Mutating a minibinder against a GNAT acetyltransferase

The starting design was a helical minibinder of 84 residues, set against an acetyltransferase (GNAT) domain-containing protein from Gammaproteobacteria.

Target sequence: MTLDVSHNIQNMLSLWHLYGAHSKEKLWHSTSWPHRVWHDSLEPGVTIAALAHTSLAKEQKVVMLKDQRQLPPAWLARYQTDGGLQLMNIDLTTSTFARCDKTQLVPVSSESISQINEFSALCSKGFGYEIDTAVLETVAKINSVKLMLLAADGNSVATALLHETERVLGIYQIAVPGEHRGKGYATSIMLHILNYAQQKGVKHACLQASEMGQNLYLKLGFNVCGQLLIYQPK

Starting binder: LSEEEIDELLEEFAEKNGVDFEELRKMYRYFKNGDDDALDDYAPFSFGSSAGSGGVRLDSRVYRLFKMLAEDESIEEIREFINQ

Co-folded model of the target and the binder:
Amino acid sequence: MTLDVSHNIQNMLSLWHLYGAHSKEKLWHSTSWPHRVWHDSLEPGVTIAALAHTSLAKEQKVVMLKDQRQLPPAWLARYQTDGGLQLMNIDLTTSTFARCDKTQLVPVSSESISQINEFSALCSKGFGYEIDTAVLETVAKINSVKLMLLAADGNSVATALLHETERVLGIYQIAVPGEHRGKGYATSIMLHILNYAQQKGVKHACLQASEMGQNLYLKLGFNVCGQLLIYQPK
Amino acid sequence: LSEEEIDELLEEFAEKNGVDFEELRKMYRYFKNGDDDALDDYAPFSFGSSAGSGGVRLDSRVYRLFKMLAEDESIEEIREFINQ
């Protein structure tokens, strides 16, 4: 059974709502980090129409599906693309994954503020900006969300956030801090996650990859099922 | 392009975008040499993964820069891209 793009999108939007979002003028807005603006359909026509007479702050990122149709000139005059993401899915029932004996996947306890702080610090170092730890504390308590660390020789060397919705495990916040890069830890944590998901009987996984990052996931057997575009005010 | 010219262009890009030149240089060397496992450690860019508010845009621009450098596009074209 093949997972379609709608399951990928619903997993992602579910997580954005869990991060905290409020409705304003027919659109959802992140309450804080990660500063997203979207319509739950992600349809460009609906999203652009809702913003026709609204000004957004520079840090706000409008997310919509990539469409073959040309965007209106009025939109392009006010907004510039911030790049795109590849929506990617994998069928776990037909795949096998290498085992990584030199590393261990370690779940973060939602009751351990020290582990949540460790996750947040590693994520921030890997991304190069501050992650909102308070948001992570909130979502770590949600049953569908798991924060994971990758351990190598007793050190935490990578992060991942897992979010399960009906039929699919979403994979987010993959980060390797600079001092741990160059050793293949992003591949290692992904292999651990995919093996973990198979052992749980999860049939599908999904994620949204940057253009440069998609190669990792293609090699693991993920397939592109769609694209998002991200815009910010000029 | 000589290695010196490549380093100069990488440094120009790094300065304009507020990223660490030595990290960018390492990334390019992994990209050029096909060391995918090493390069993939720099690509944890699921949504929102990069320095500053232009994360996904920065990721796309780094990828384009690396392709331009590896394909020996002219210095003039690469600088024009960097300054966009």

All structures and mutation effects were inferred from computational predictions, and none was measured. Below, residues belong to the binder unless labelled as the target's.

On helix 3, D41 hydrogen-bonded to the target backbone from G182 to A186, where a loop enters a helix, while D37 and D40 formed salt bridges with target K219. The following loop laid F47 against a largely hydrophobic patch. Helix 4 placed V56 beside target L85 and I230, and gathered D59, V62, Y63 and F66 around target M212.

1. E23Q/F47M changed a salt-bridge partner of target R181 and the ring lying against target W16, R36, V63, L85 and I230. The modelled interaction was about as strong as before, so the start remained the baseline. In a shifted pose, the salt bridge disappeared and M47 met target R36 and L85. New contacts from F45 may have offset the losses.

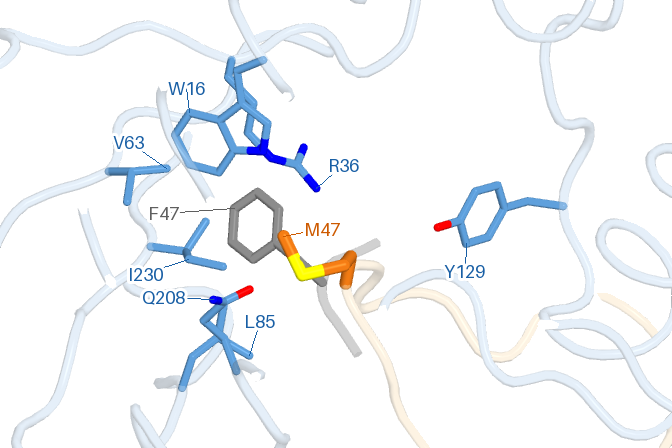
F47M among target W16, R36, V63, L85 and I230, with the old side chain gray, the new one orange and target residues blue. In every panel, a dashed line is a polar contact in that particular model; the text counts only contacts that most of the models share.

2. S49N replaced a loop serine that grazed target Y129. The modelled interface held steady, and the mutation was dropped. N49 only brushed target F127 and Y129, probably too lightly to matter.

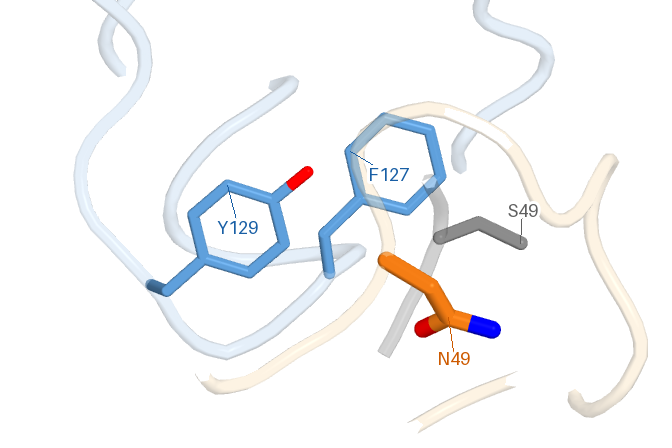
S49N beside target F127 and Y129.

3. A43G removed a loop methyl group in faint contact with target G213. No real change in the modelled interaction followed, and alanine stayed. Glycine skimmed target S210, M212 and G213, suggesting little was at stake.

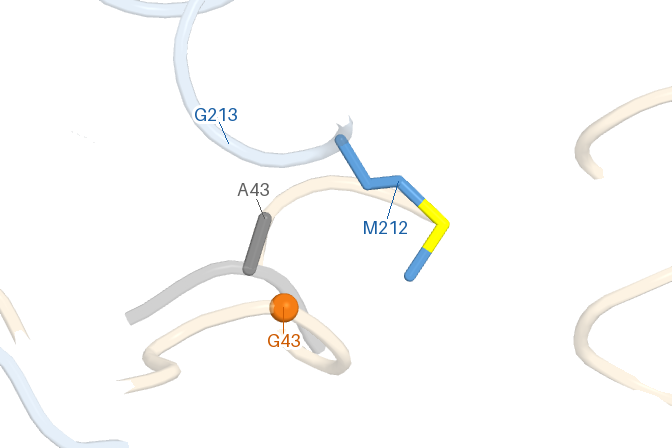
A43G with target M212 and G213.

4. V56L lengthened a side chain resting on target G83, G84, L85 and I230. The modelled interface improved, and this became the baseline. Leucine exchanged the contact with target G84 for one with target S210. Its extra reach probably filled this partly hydrophobic site better.

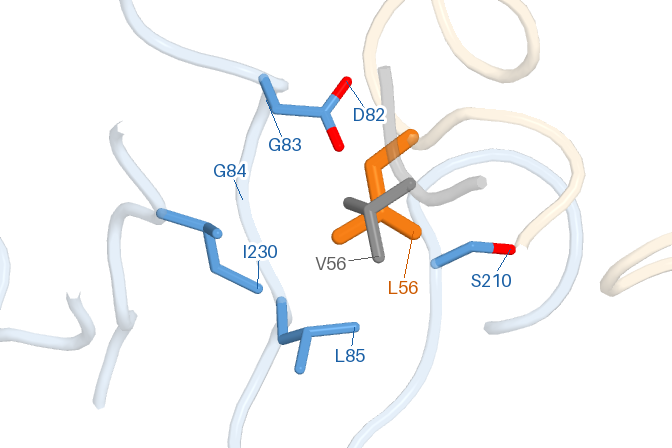
V56L among target G83, G84, L85, S210 and I230.

5. D41E/F47Y altered the aspartate bonded to the target's G182 to A186 backbone, and a ring that now only grazed target M212. The modelled interaction became far weaker, and both were discarded. The pose shifted, with E41 losing those hydrogen bonds and Y47 lying against target V176, R181 and A186. Glutamate keeps the charge, so its length may have been the problem, although the tyrosine could share the blame.

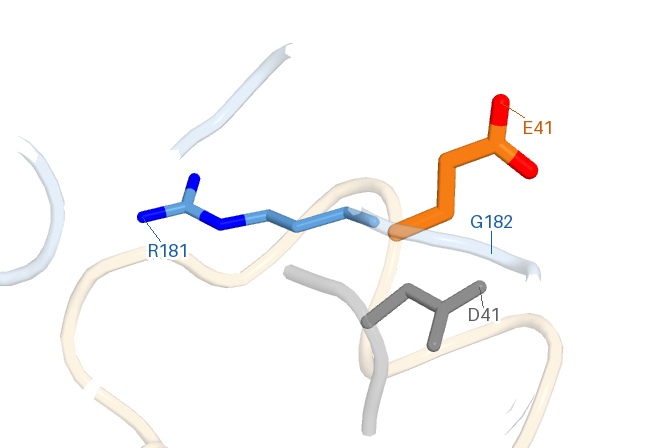
D41E near target R181 and G182, with the old binder laid onto the new pose.

6. D37F/D41N changed the same aspartate along with D37, which hydrogen-bonded to target T187 and paired with target K219. The modelled interface deteriorated sharply, leaving the baseline in place. F37 made neither bond, and N41 hydrogen-bonded only through its own backbone, to target G182. Backbone NH groups at the start of a helix favor an anion, which a neutral amide probably could not replace.

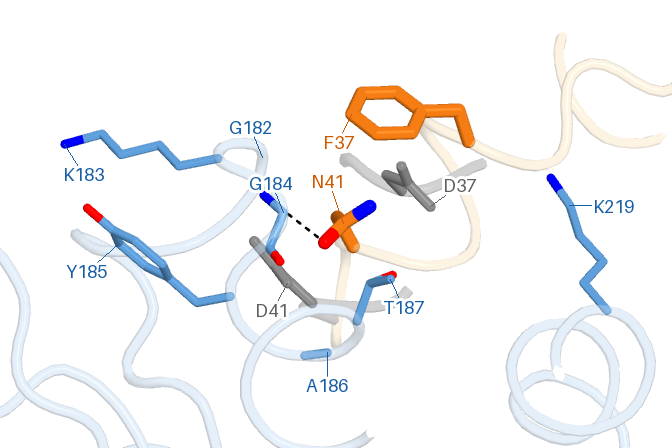
D41N and D37F with target G182 to T187 and K219.

7. A43I/R57I replaced an alanine lightly touching target M212 and G213, and an arginine lying against target D82. The modelled interaction stayed level, and neither was kept. I43 met target G213, while I57 touched target T81 to G83. The hydrogen bond from position 57 to target D82 survived, presumably because it joins the two backbones.

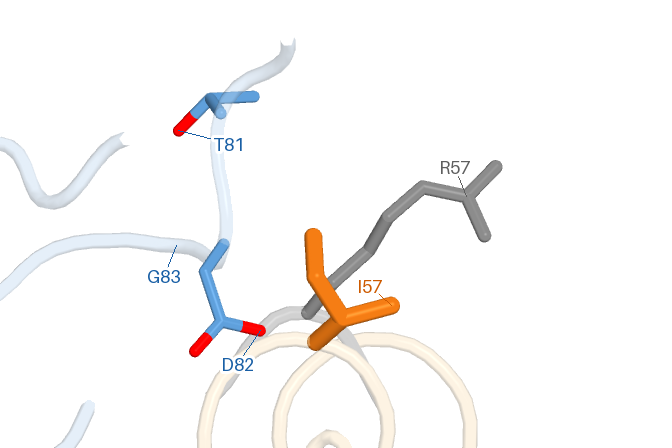
R57I beside target T81, D82 and G83.

8. S60A removed a helix 4 hydroxyl that hydrogen-bonded to target E211. This left the modelled interface much the same, and the baseline stood. Alanine still touched that glutamate, so the bond apparently contributed little.

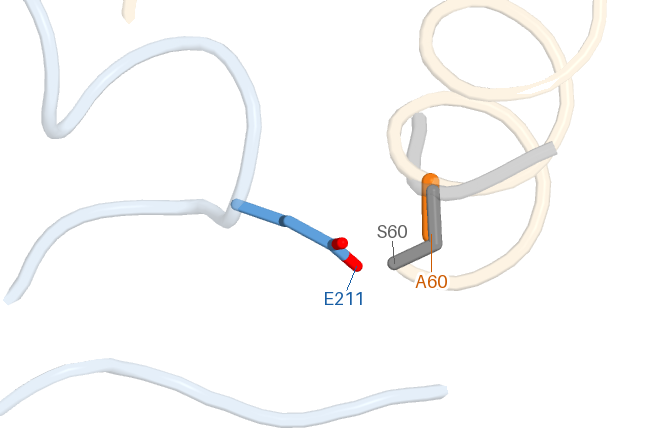
S60A with target E211.

9. D40A/F45A trimmed an aspartate contacting target L216 and K219, and a loop ring resting on target F127. The modelled interaction got stronger, and both entered the baseline. A40 still touched target L216 without the salt bridge, and A45 only grazed target F127. Elsewhere, L39 and F66 met target M212, and the D41 backbone bonded to target R181. Smaller side chains may have let helix 3 settle better, but neither mutation was tested alone.

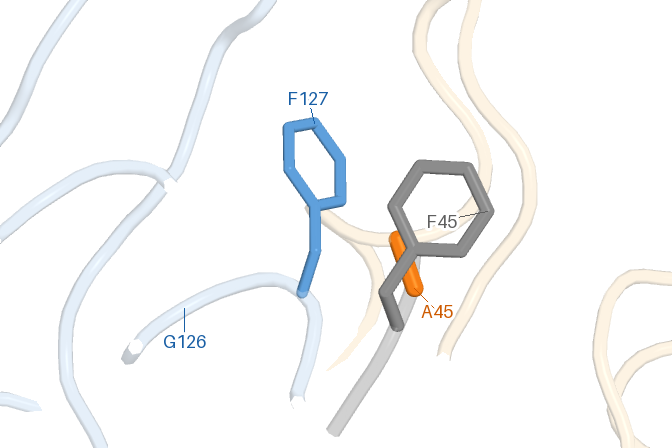
F45A beside target G126 and F127.

10. F47V shrank a ring that by now lay loosely near target F127, Q173 and Q208. The modelled interface was essentially unchanged, so phenylalanine stayed. Valine sat against target F127, and the ring seemed dispensable in this arrangement.

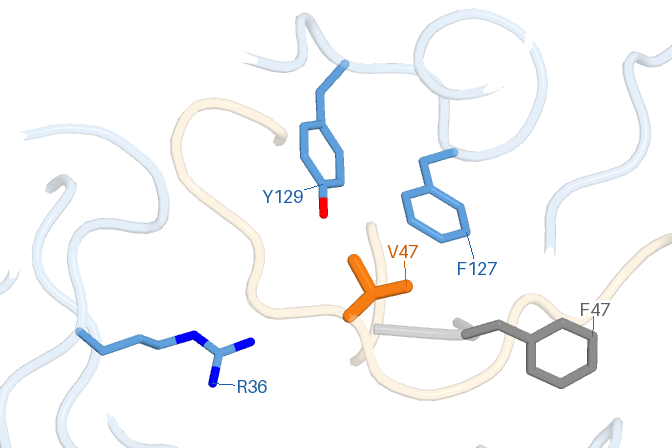
F47V with target R36, F127 and Y129, the old binder overlaid on the new pose.

11. P44Y/F47N changed that same ring and a loop proline that skimmed target G126, F127 and I174. The modelled interface improved, and the pair was carried forward. Y44 lay against target L85 and S210, and N47 against target Y172. Firmer loop contacts plausibly explain the gain, though the credit cannot be divided.

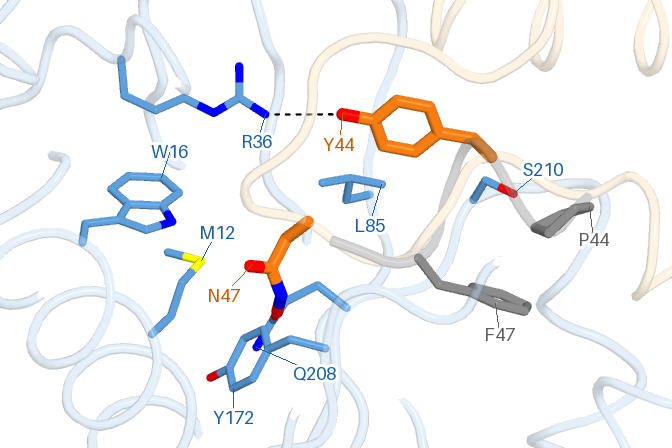
P44Y and F47N with target R36, L85, Y172, Q208 and S210, the old binder overlaid on the new pose.

12. L39M/L56F replaced one leucine touching target M212 and another touching target D82, G83, L85 and I230. The modelled interaction weakened, and both leucines stayed. M39 scarcely reached target M212, while F56 gained target R36 and lost target G83. Looser packing at 39 or excess bulk at 56 could be responsible.

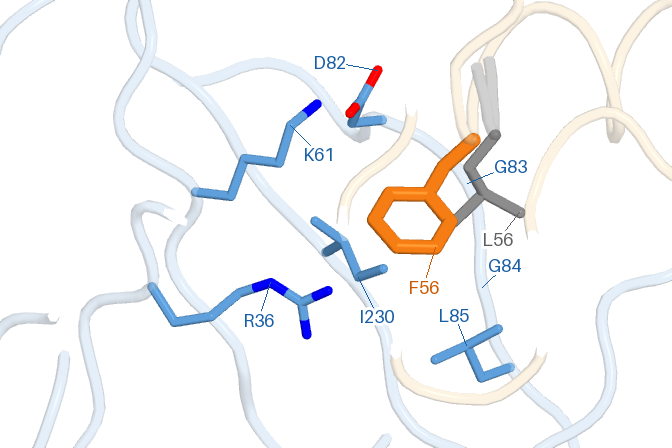
L56F among target R36, D82, G83, L85 and I230.

13. A38V/S60D altered an alanine against target G182 and a serine now only brushing target D82 to G84 and E211. The modelled interface deteriorated, and the pair was dropped. The pose shifted, and although V38 kept its contact, D37 lost its bonds to target T187 and K219. D60 sat close to target E211, making charge repulsion a likely contributor.

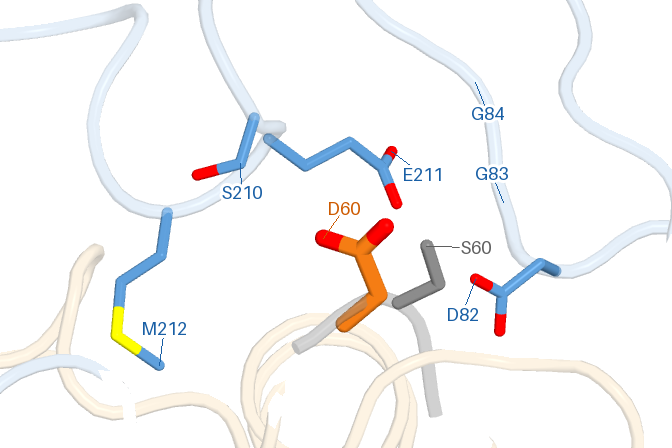
S60D near target D82 to G84 and S210 to M212.

14. L39A shortened the helix 3 leucine lying against target M212. The result was a weaker modelled interaction, so leucine remained. Alanine made no consistent target contact. This single mutation suggests that hydrophobic contact with the methionine mattered, in keeping with trial 12.

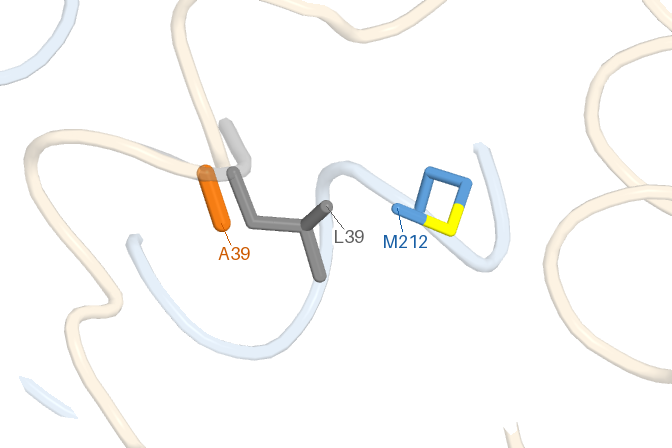
L39A with target M212.

15. D37E/Y63F changed the aspartate bonded to target T187 and K219, and a tyrosine against target E211 and M212. The modelled interface neither improved nor deteriorated appreciably, and the baseline was retained. E37 touched only target T187, and F63 only target E211. The contacts do not explain why these losses cost so little.

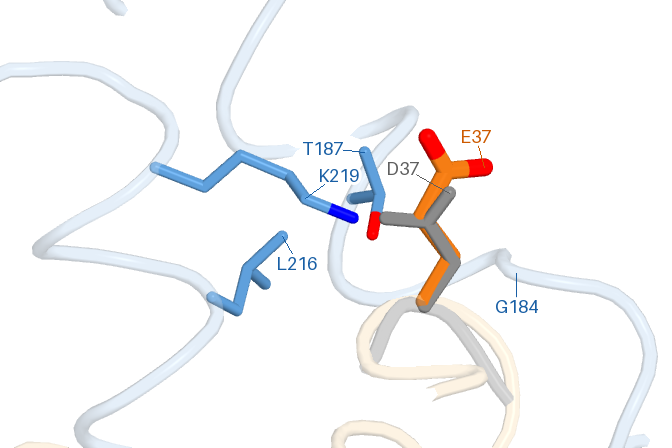
D37E among target G184, T187, L216 and K219.

16. D37L/S49L replaced that aspartate again, plus a serine whose backbone bonded to target R36. The modelled interaction got weaker, and neither was adopted. L49 kept the backbone bond, while L37 touched target T187 without polar bonds. Since glutamate had lost the same bonds harmlessly, negative charge at 37 may matter more than a particular pairing, though S49L could also have contributed.

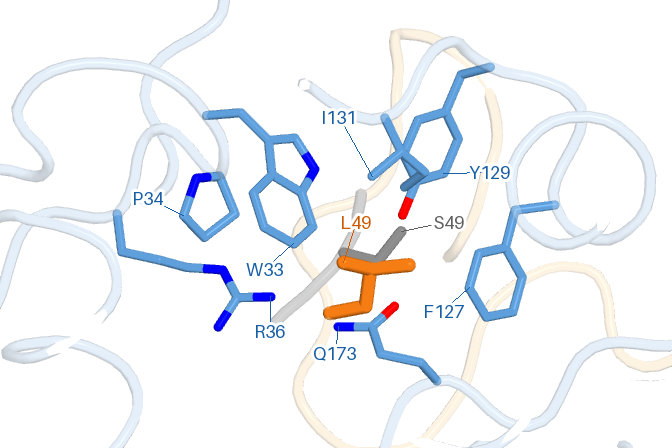
S49L with target W33, P34, R36, F127 and Y129.

17. D41L/D59N changed the aspartate bonded to target G182 through A186 and another bonded to target S210 and the backbone of target M212. The modelled interface deteriorated greatly, and both were discarded. In a shifted pose, L41 touched target V176, R181 and A186 without hydrogen bonds, and N59 bonded through its backbone to target D82. Losing both polar networks probably drove the decline.

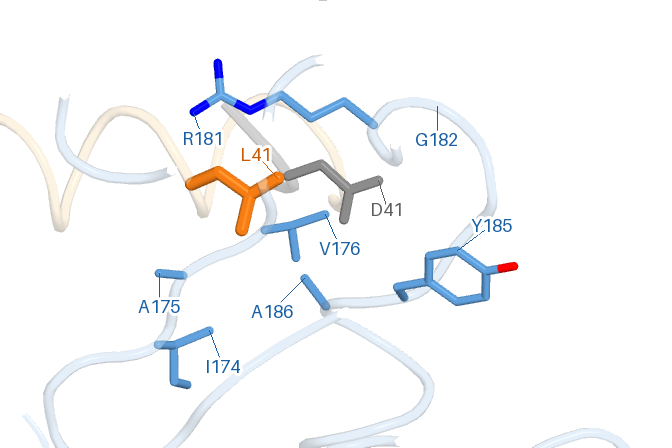
D41L among target V176, R181, G182, Y185 and A186.

The best design was the baseline from trial 11, carrying D40A/P44Y/F45A/F47N/V56L. Its interface was predicted with confidence, and its modelled interaction was far stronger than the starting design's.

Final binder: LSEEEIDELLEEFAEKNGVDFEELRKMYRYFKNGDDDALADYAYASNGSSAGSGGLRLDSRVYRLFKMLAEDESIEEIREFINQ

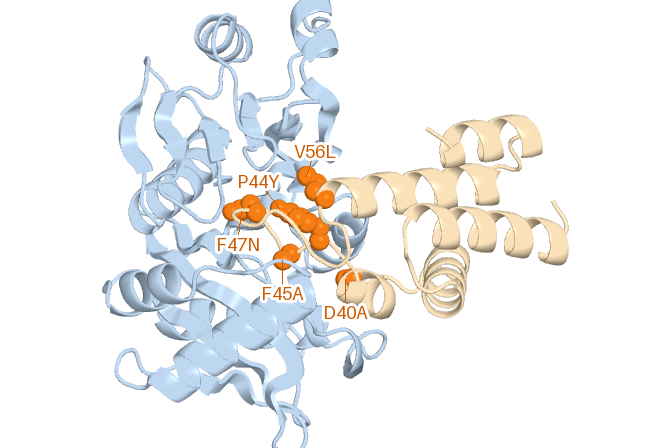
The final complex, with the target pale blue, the binder pale orange and side chains that differ from the start as orange spheres.

Above all, the predictions favored aspartate at 41, whose short, charged side chain met the target's G182 to A186 backbone. Designs with glutamate, asparagine or leucine there fared far worse, although each carried a second mutation. They also favored leucine at 39 against target M212, leucine at 56 against target L85 and I230, and probably an acidic residue at 37. D59 supplied hydrogen bonds around target S210, but its contribution was never isolated.

Alanines at 40 and 45 were favored as a pair, as were tyrosine at 44 and asparagine at 47, while positions 43 and 57 tolerated change. Besides replacing D41, the predictions argued against shortening L39 and, less certainly, against a bulky ring at 56, a hydrophobic residue at 37 or a negative charge at 60 beside target E211.